Shaping a minibinder against trigger factor

A leucine projecting from a strand of the target, trigger factor from Silicimonas, marks this site, offering a hydrophobic perch beside backbone available for pairing. The binder has 72 residues.

Target sequence: MAGLSSLWALNGEWHLSRRIVHGDGSTATLEGKAVFARSGPRLIQDETGILTLDGSELEATQRYVWERAGPLLQVYFSDMRPFHAIPLNVVAPEAVHLCAPDRYEVAYDFENWPFWRSVWRVEGPRKDYVMTTTYDQSGREP

Starting binder: MRKESRYFIVEVDEEEIEVTLKPGFNEEGFEELFEFLAGQGISPKRVEQIIRLLRKAASYPGTIRGKFPAHE

A model of the two together, with the target as the first chain:
Amino acid sequence: MAGLSSLWALNGEWHLSRRIVHGDGSTATLEGKAVFARSGPRLIQDETGILTLDGSELEATQRYVWERAGPLLQVYFSDMRPFHAIPLNVVAPEAVHLCAPDRYEVAYDFENWPFWRSVWRVEGPRKDYVMTTTYDQSGREP
Amino acid sequence: MRKESRYFIVEVDEEEIEVTLKPGFNEEGFEELFEFLAGQGISPKRVEQIIRLLRKAASYPGTIRGKFPAHE
């Protein structure tokens, strides 16, 4: 796959597995699912799962909104504040989101579609972590 | 005893603390949560343990919900 050719390629349900590694070496993992559902010109990404850290299990949910803007897919937080954008038709696009004092860098990898991955690197005064997420199709038949 | 703010929802009884961190939770929110829990008579050491865990969980930018024993 030469990258996403369409916003709608993401539509559907995905198993997600996430690992968060902090600068002090501590780790957290999340197992759950992501559902991408179309709403007009937008695609709503809803994630749910169980975050495990330091022997505790916490419920975790997250929503992002995706929308095509010309050659770009724009990603927003659930309240429609801008988050980042990636180009269509790039197999491993990267982006930066600045939220002073924090810096968020993301690298996506679509090479092994329908298996795909994102890596977030986050640095700030109180944040220092790398978050790797893998997505794979749930219950999908060819 | 329950408190809701723009940053979190917390419920505390003699045995258990339940916390929901809202999206956008920040250091002002941690300060408010610390003050509330301390005001409920939860030991400073226990409050610090809970805040330390939630601070790591808040690296996840969405909604986080957890339940914690009020005492160690």

That leucine is target Leu58. Every mutation is made in the binder, on the current lead, which at first is the starting design. The structures are modeled, so read each effect on binding as a prediction, not a measurement.

1. Problem: Would the Leu53Ala variant outcompete the current lead for the target? Solution: No, it is predicted to lose. Binder Leu53, in the second helix, rests against target Leu53, whereas alanine only grazes target Ser56. Losing that hydrophobic contact probably accounts for the decline.

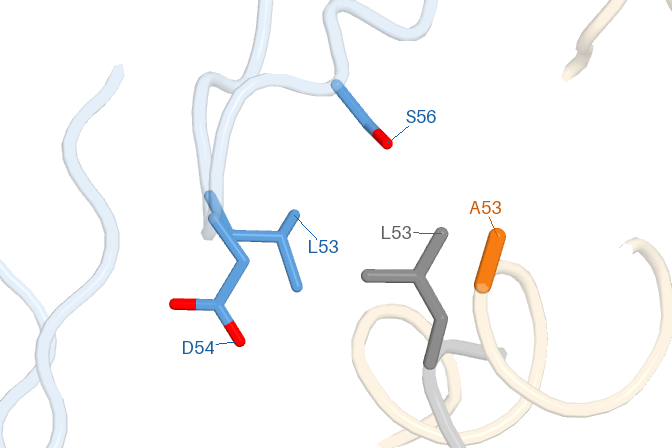
Leu53Ala beside target Leu53, Asp54 and Ser56, with the old side chain gray, the new one orange and target residues blue. The close-ups each come from a single predicted structure, whose polar contacts are dashed; the text follows the consensus of the predictions, so the two can differ.

2. Problem: What is the expected affinity change for Arg65Asn? Solution: None to speak of. This binder strand position loses its salt bridge to target Glu59 but keeps the backbone hydrogen bond, suggesting that pairing matters more here than charge. The lead stands.

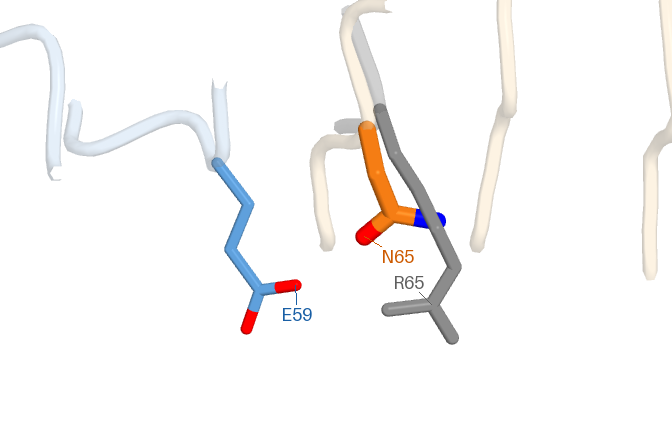
Arg65Asn beside target Glu59.

3. Problem: Does Lys56Asn strengthen, weaken or preserve binding? Solution: Weakens, by the computed estimate. From the second helix, lysine forms a salt bridge with target Asp24, hydrogen-bonds to target Ser26 and lies against target Leu53. The shorter, neutral asparagine only brushes target His22 and Leu53, and the binder shifts, so reach and charge may both count.

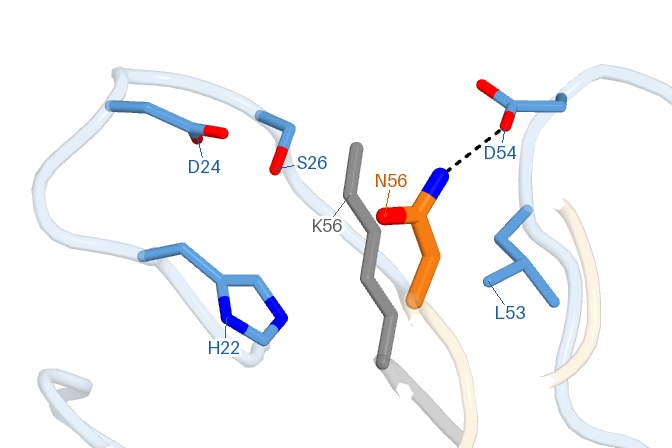
Lys56Asn among target His22, Asp24, Ser26 and Leu53.

4. Problem: Is the variant combining Leu53Asn, Ser59Asp and Arg65Leu a weaker or stronger partner? Solution: Weaker, the prediction says. Binder Asn53 and Asp59 add hydrogen bonds to target Ser56 and His22, respectively, but the salt bridges to target Glu59 and Asp24 disappear. No single mutation can be blamed, and the starting design remains the lead.

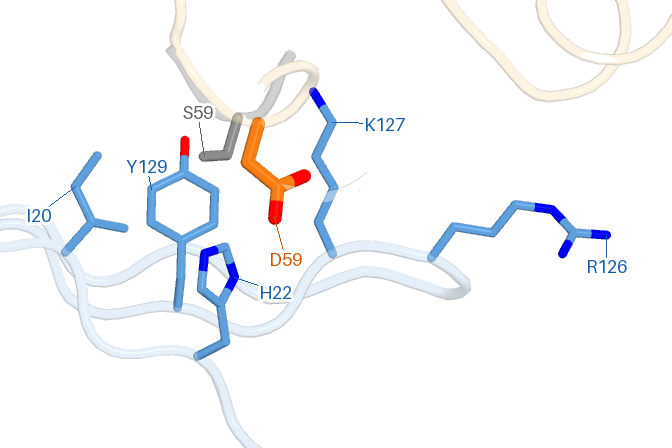
Ser59Asp near target His22, Lys127 and Tyr129.

5. Problem: Would Ile64Glu outcompete the current lead? Solution: Yes, it is predicted to, and it becomes the lead. Isoleucine on the binder strand covers target Leu58 and Ala60. Glutamate instead pairs its backbone with target Thr61, lies along target Gln62 and Arg63, and hydrogen-bonds to target Ser78. Binder Tyr60 also gains contacts with target Ile20, His22 and Leu51. The strand appears to slide into a new register that gives the carboxylate a polar partner.

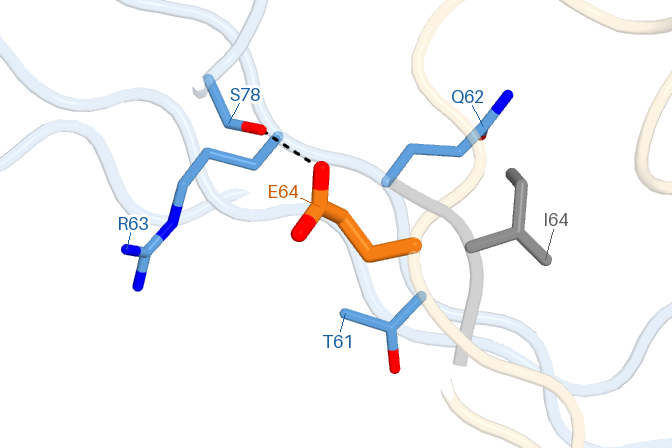
Ile64Glu with target Thr61, Gln62, Arg63 and Ser78, the old binder laid onto the new pose.

6. Problem: What affinity change is expected for Arg65Glu? Solution: Essentially none, so the lead keeps arginine. Both residues pair through the backbone with target Thr61, and glutamate adds further contact there. Tolerance of a charge reversal again suggests that this position works mainly through its backbone.

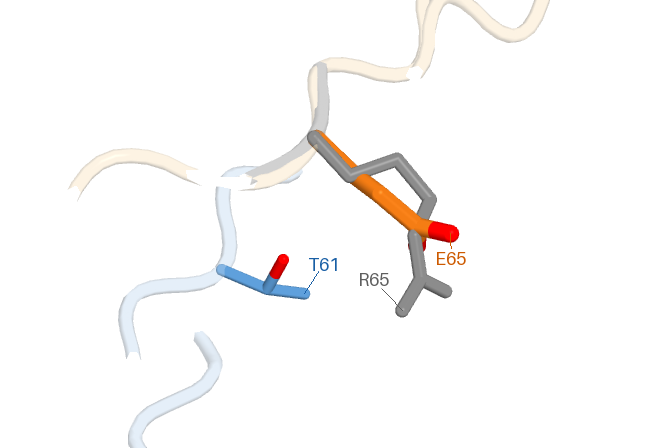
Arg65Glu beside target Thr61.

7. Problem: What is your best estimate of how Thr63Gly affects binding? Solution: It greatly weakens predicted binding. The binder's loop threonine only skims target Thr61 and Gln62, and glycine still skims the latter, so contacts do not explain the drop. Glycine's flexibility may unsettle the approach to the paired strand.

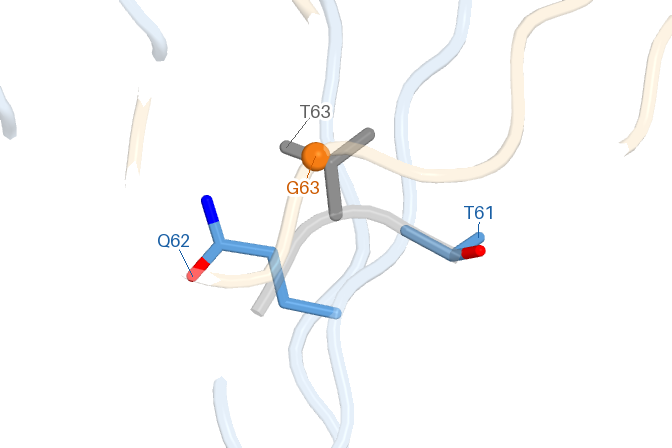
Thr63Gly near target Thr61 and Gln62.

8. Problem: Is the Gly66Val variant a weaker or stronger partner? Solution: Stronger, as modeled, and it takes the lead. Glycine in the binder strand hardly reaches target Leu58 and Glu59, while valine settles against that leucine. Valine also favors strand conformations, so both packing and backbone preference may help.

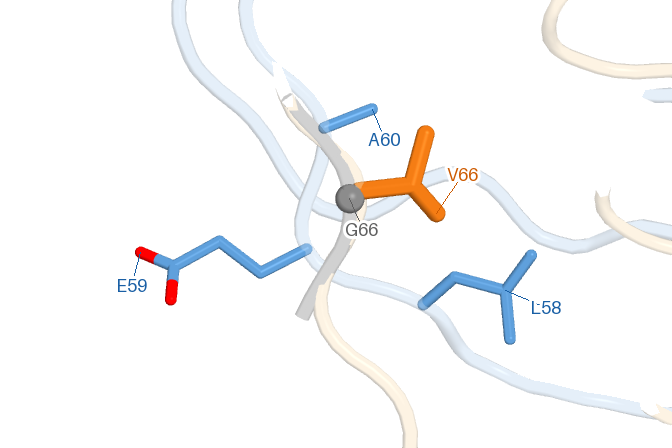
Gly66Val alongside target Leu58, Glu59 and Ala60.

9. Problem: Would a variant with Phe30Tyr, Thr63Leu and Arg65Ser outcompete the current lead? Solution: Yes, by prediction, and all three carry forward. Binder Ser65 keeps the backbone bonds to target Thr61 and adds a side-chain hydrogen bond. Binder Leu63 touches the target only lightly, like the threonine before it, and position 30, in the first helix, has no lasting contact either way. Serine is a plausible contributor, but its effect is not isolated.

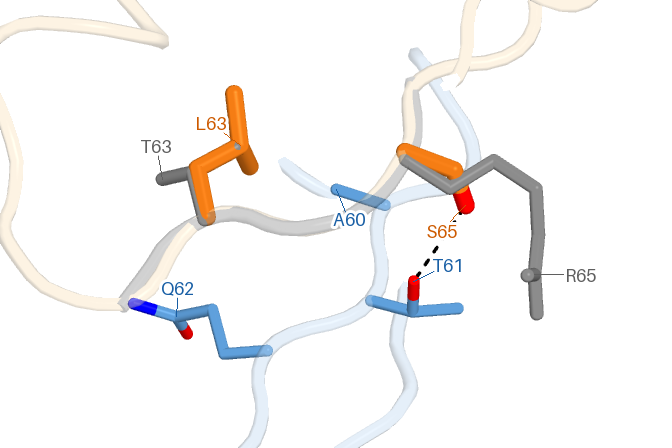
Arg65Ser and Thr63Leu with target Ala60, Thr61 and Gln62.

10. Problem: What is the expected affinity change for Ala57Tyr? Solution: A large decrease. Alanine in the second helix sits just within reach of target Leu51 and Leu53. Tyrosine presses on target Leu51 and Ala60 and bonds to the backbone of target Thr61, but binder Arg52 loses its salt bridge to target Asp54. The ring may be too bulky for this space.

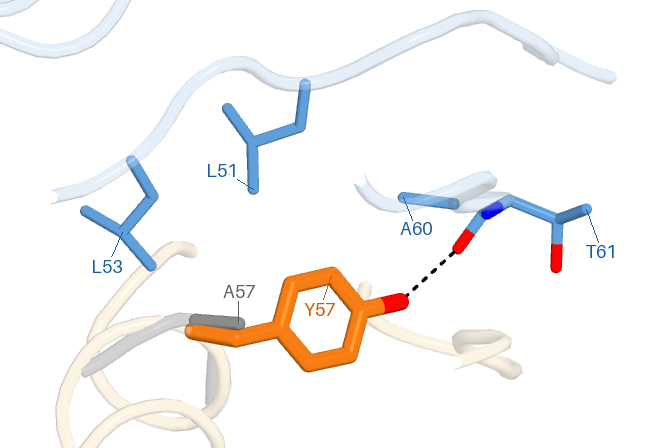
Ala57Tyr among target Leu51, Leu53, Ala60 and Thr61.

11. Problem: Do Pro61Tyr, Leu63Tyr and Lys67Tyr together strengthen, weaken or preserve binding? Solution: They weaken it sharply, by this prediction. Binder Pro61 nestles against target Phe83 and Tyr104, its backbone bonding to target Gln62 and Tyr64. Its replacement lies instead by target Ile20, His22 and Tyr129. Binder Tyr63 gains contacts, including target Arg18 and Leu51, while binder Tyr67 stays paired with target Glu59. The loop seems to be displaced, though the responsible mutation is uncertain.

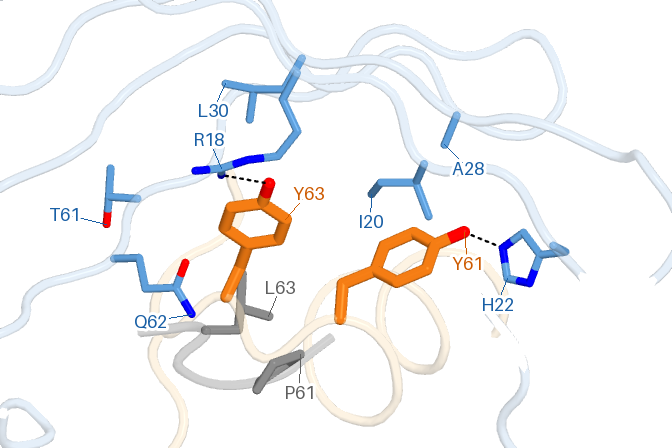
Pro61Tyr and Leu63Tyr near target Arg18, Ile20, His22 and Gln62, the old binder laid onto the new pose.

12. Problem: Is the Phe68Leu variant a weaker or stronger partner? Solution: Neither, as modeled, and the lead is unchanged. Either side chain on the binder strand leans on target Leu58, so the aromatic ring appears dispensable, even though some contacts with target Asp54 and His22 lapse elsewhere.

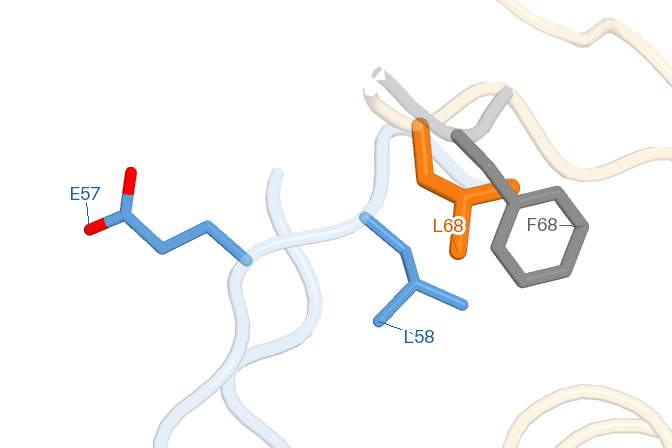
Phe68Leu beside target Glu57 and Leu58.

13. Problem: Would Gly41Pro outcompete the current lead? Solution: Plausibly not; they are predicted to be evenly matched, and glycine stays. This binder loop position makes no sustained contact with the target before or after, and it seems to accommodate the stiffer proline.

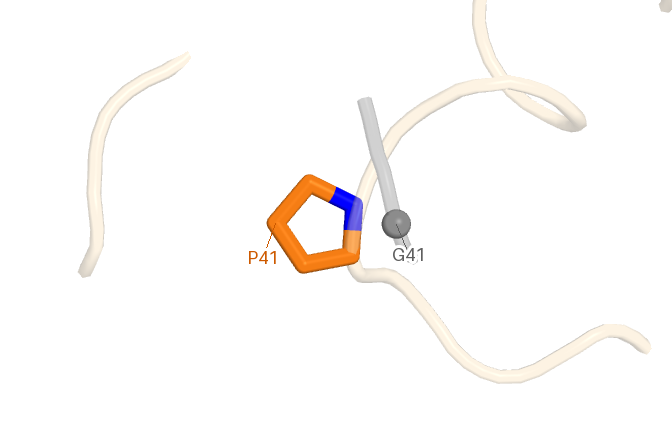
Gly41Pro, with no target residue close enough to draw.

14. Problem: What affinity change is expected from Glu27Asn, Lys67Arg and Phe68Gln together? Solution: Nothing appreciable, so none is kept. Binder Arg67 adds a salt bridge to target Glu59, binder Gln68 still meets target Leu58, and position 27 loses a faint contact with target Arg126. Packing on target Asp54, Lys127 and His22 is lost elsewhere, so gains and losses may cancel.

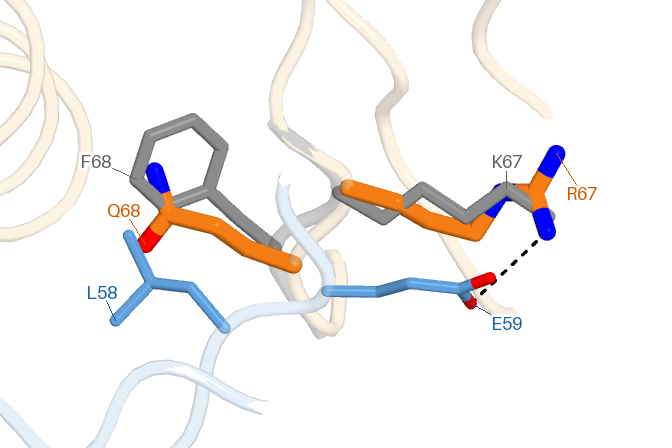
Lys67Arg and Phe68Gln with target Leu58 and Glu59.

15. Problem: Would you estimate that Ser59Asp, Pro61Leu and Glu64Ile together strengthen, weaken or preserve binding? Solution: They greatly weaken computed binding. Binder Asp59 and Leu61 retain their predecessors' contacts, with leucine also reaching target Trp120, but binder Ile64 loses the hydrogen bond to target Ser78. That fits the earlier gain from glutamate, although losing proline's rigidity or adding aspartate's charge could also contribute.

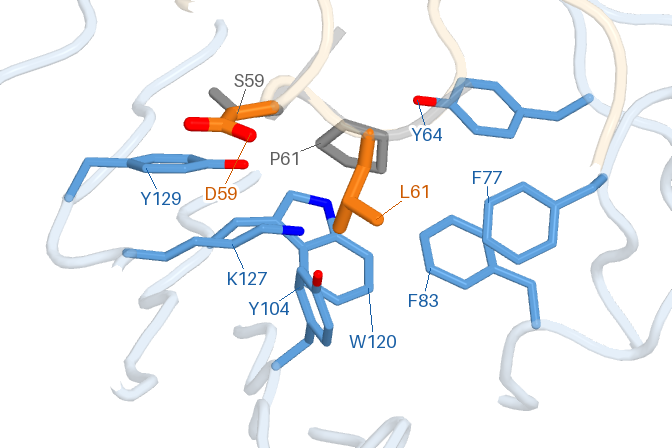
Pro61Leu and Ser59Asp with target Phe83, Tyr104, Trp120, Lys127 and Tyr129.

16. Problem: Is the Tyr60Gln variant a weaker or stronger partner? Solution: Weaker, it appears from the prediction. The binder's loop tyrosine fits against target Ile20, His22, Tyr129 and Met131 and hydrogen-bonds to the histidine. Glutamine keeps target Ile20 but turns toward target Arg18 and Gln62, while binder Pro61 loses its backbone bonds. This largely hydrophobic patch probably suits a broad ring better.

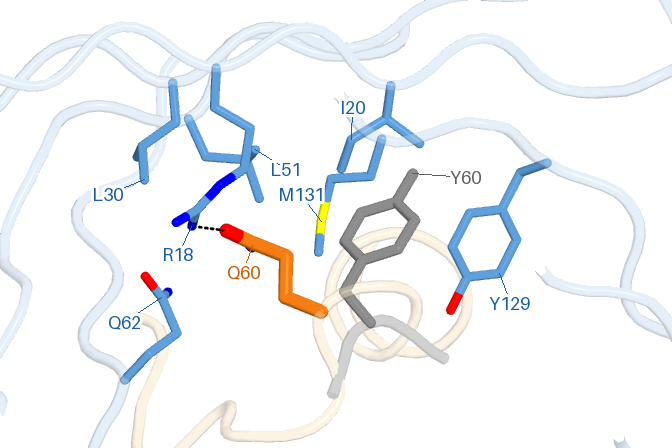
Tyr60Gln among target Arg18, Ile20, Gln62, Tyr129 and Met131.

The best design overall is variant 9, carrying Phe30Tyr, Thr63Leu, Ile64Glu, Arg65Ser and Gly66Val. It is predicted to bind far better than the start.

Final binder: MRKESRYFIVEVDEEEIEVTLKPGFNEEGYEELFEFLAGQGISPKRVEQIIRLLRKAASYPGLESVKFPAHE

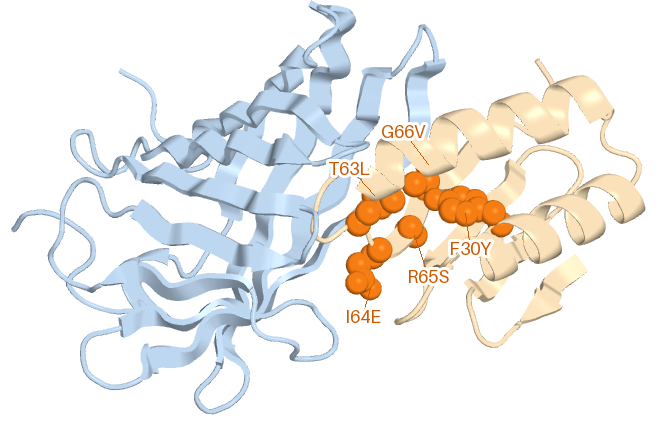
The final complex, with the target pale blue, the binder pale orange and side chains that differ from the start as orange spheres.

What does this target want from a binder? The predictions favor a strand paired along target Glu59 to Arg63, with glutamate at binder position 64 reaching target Ser78 and valine at 66 covering target Leu58. In the preceding loop, they favor aromatic Tyr60 and probably Pro61, which is only changed alongside other mutations. In the binder's second helix, they favor hydrophobic Leu53, long, positive Lys56 and small Ala57. Binder positions 65 and 68 accept varied side chains. The predictions argue against glycine at 63, a bulky ring at 57, shorter side chains at 53 or 56, and adding contacts at the expense of the loop's existing fit.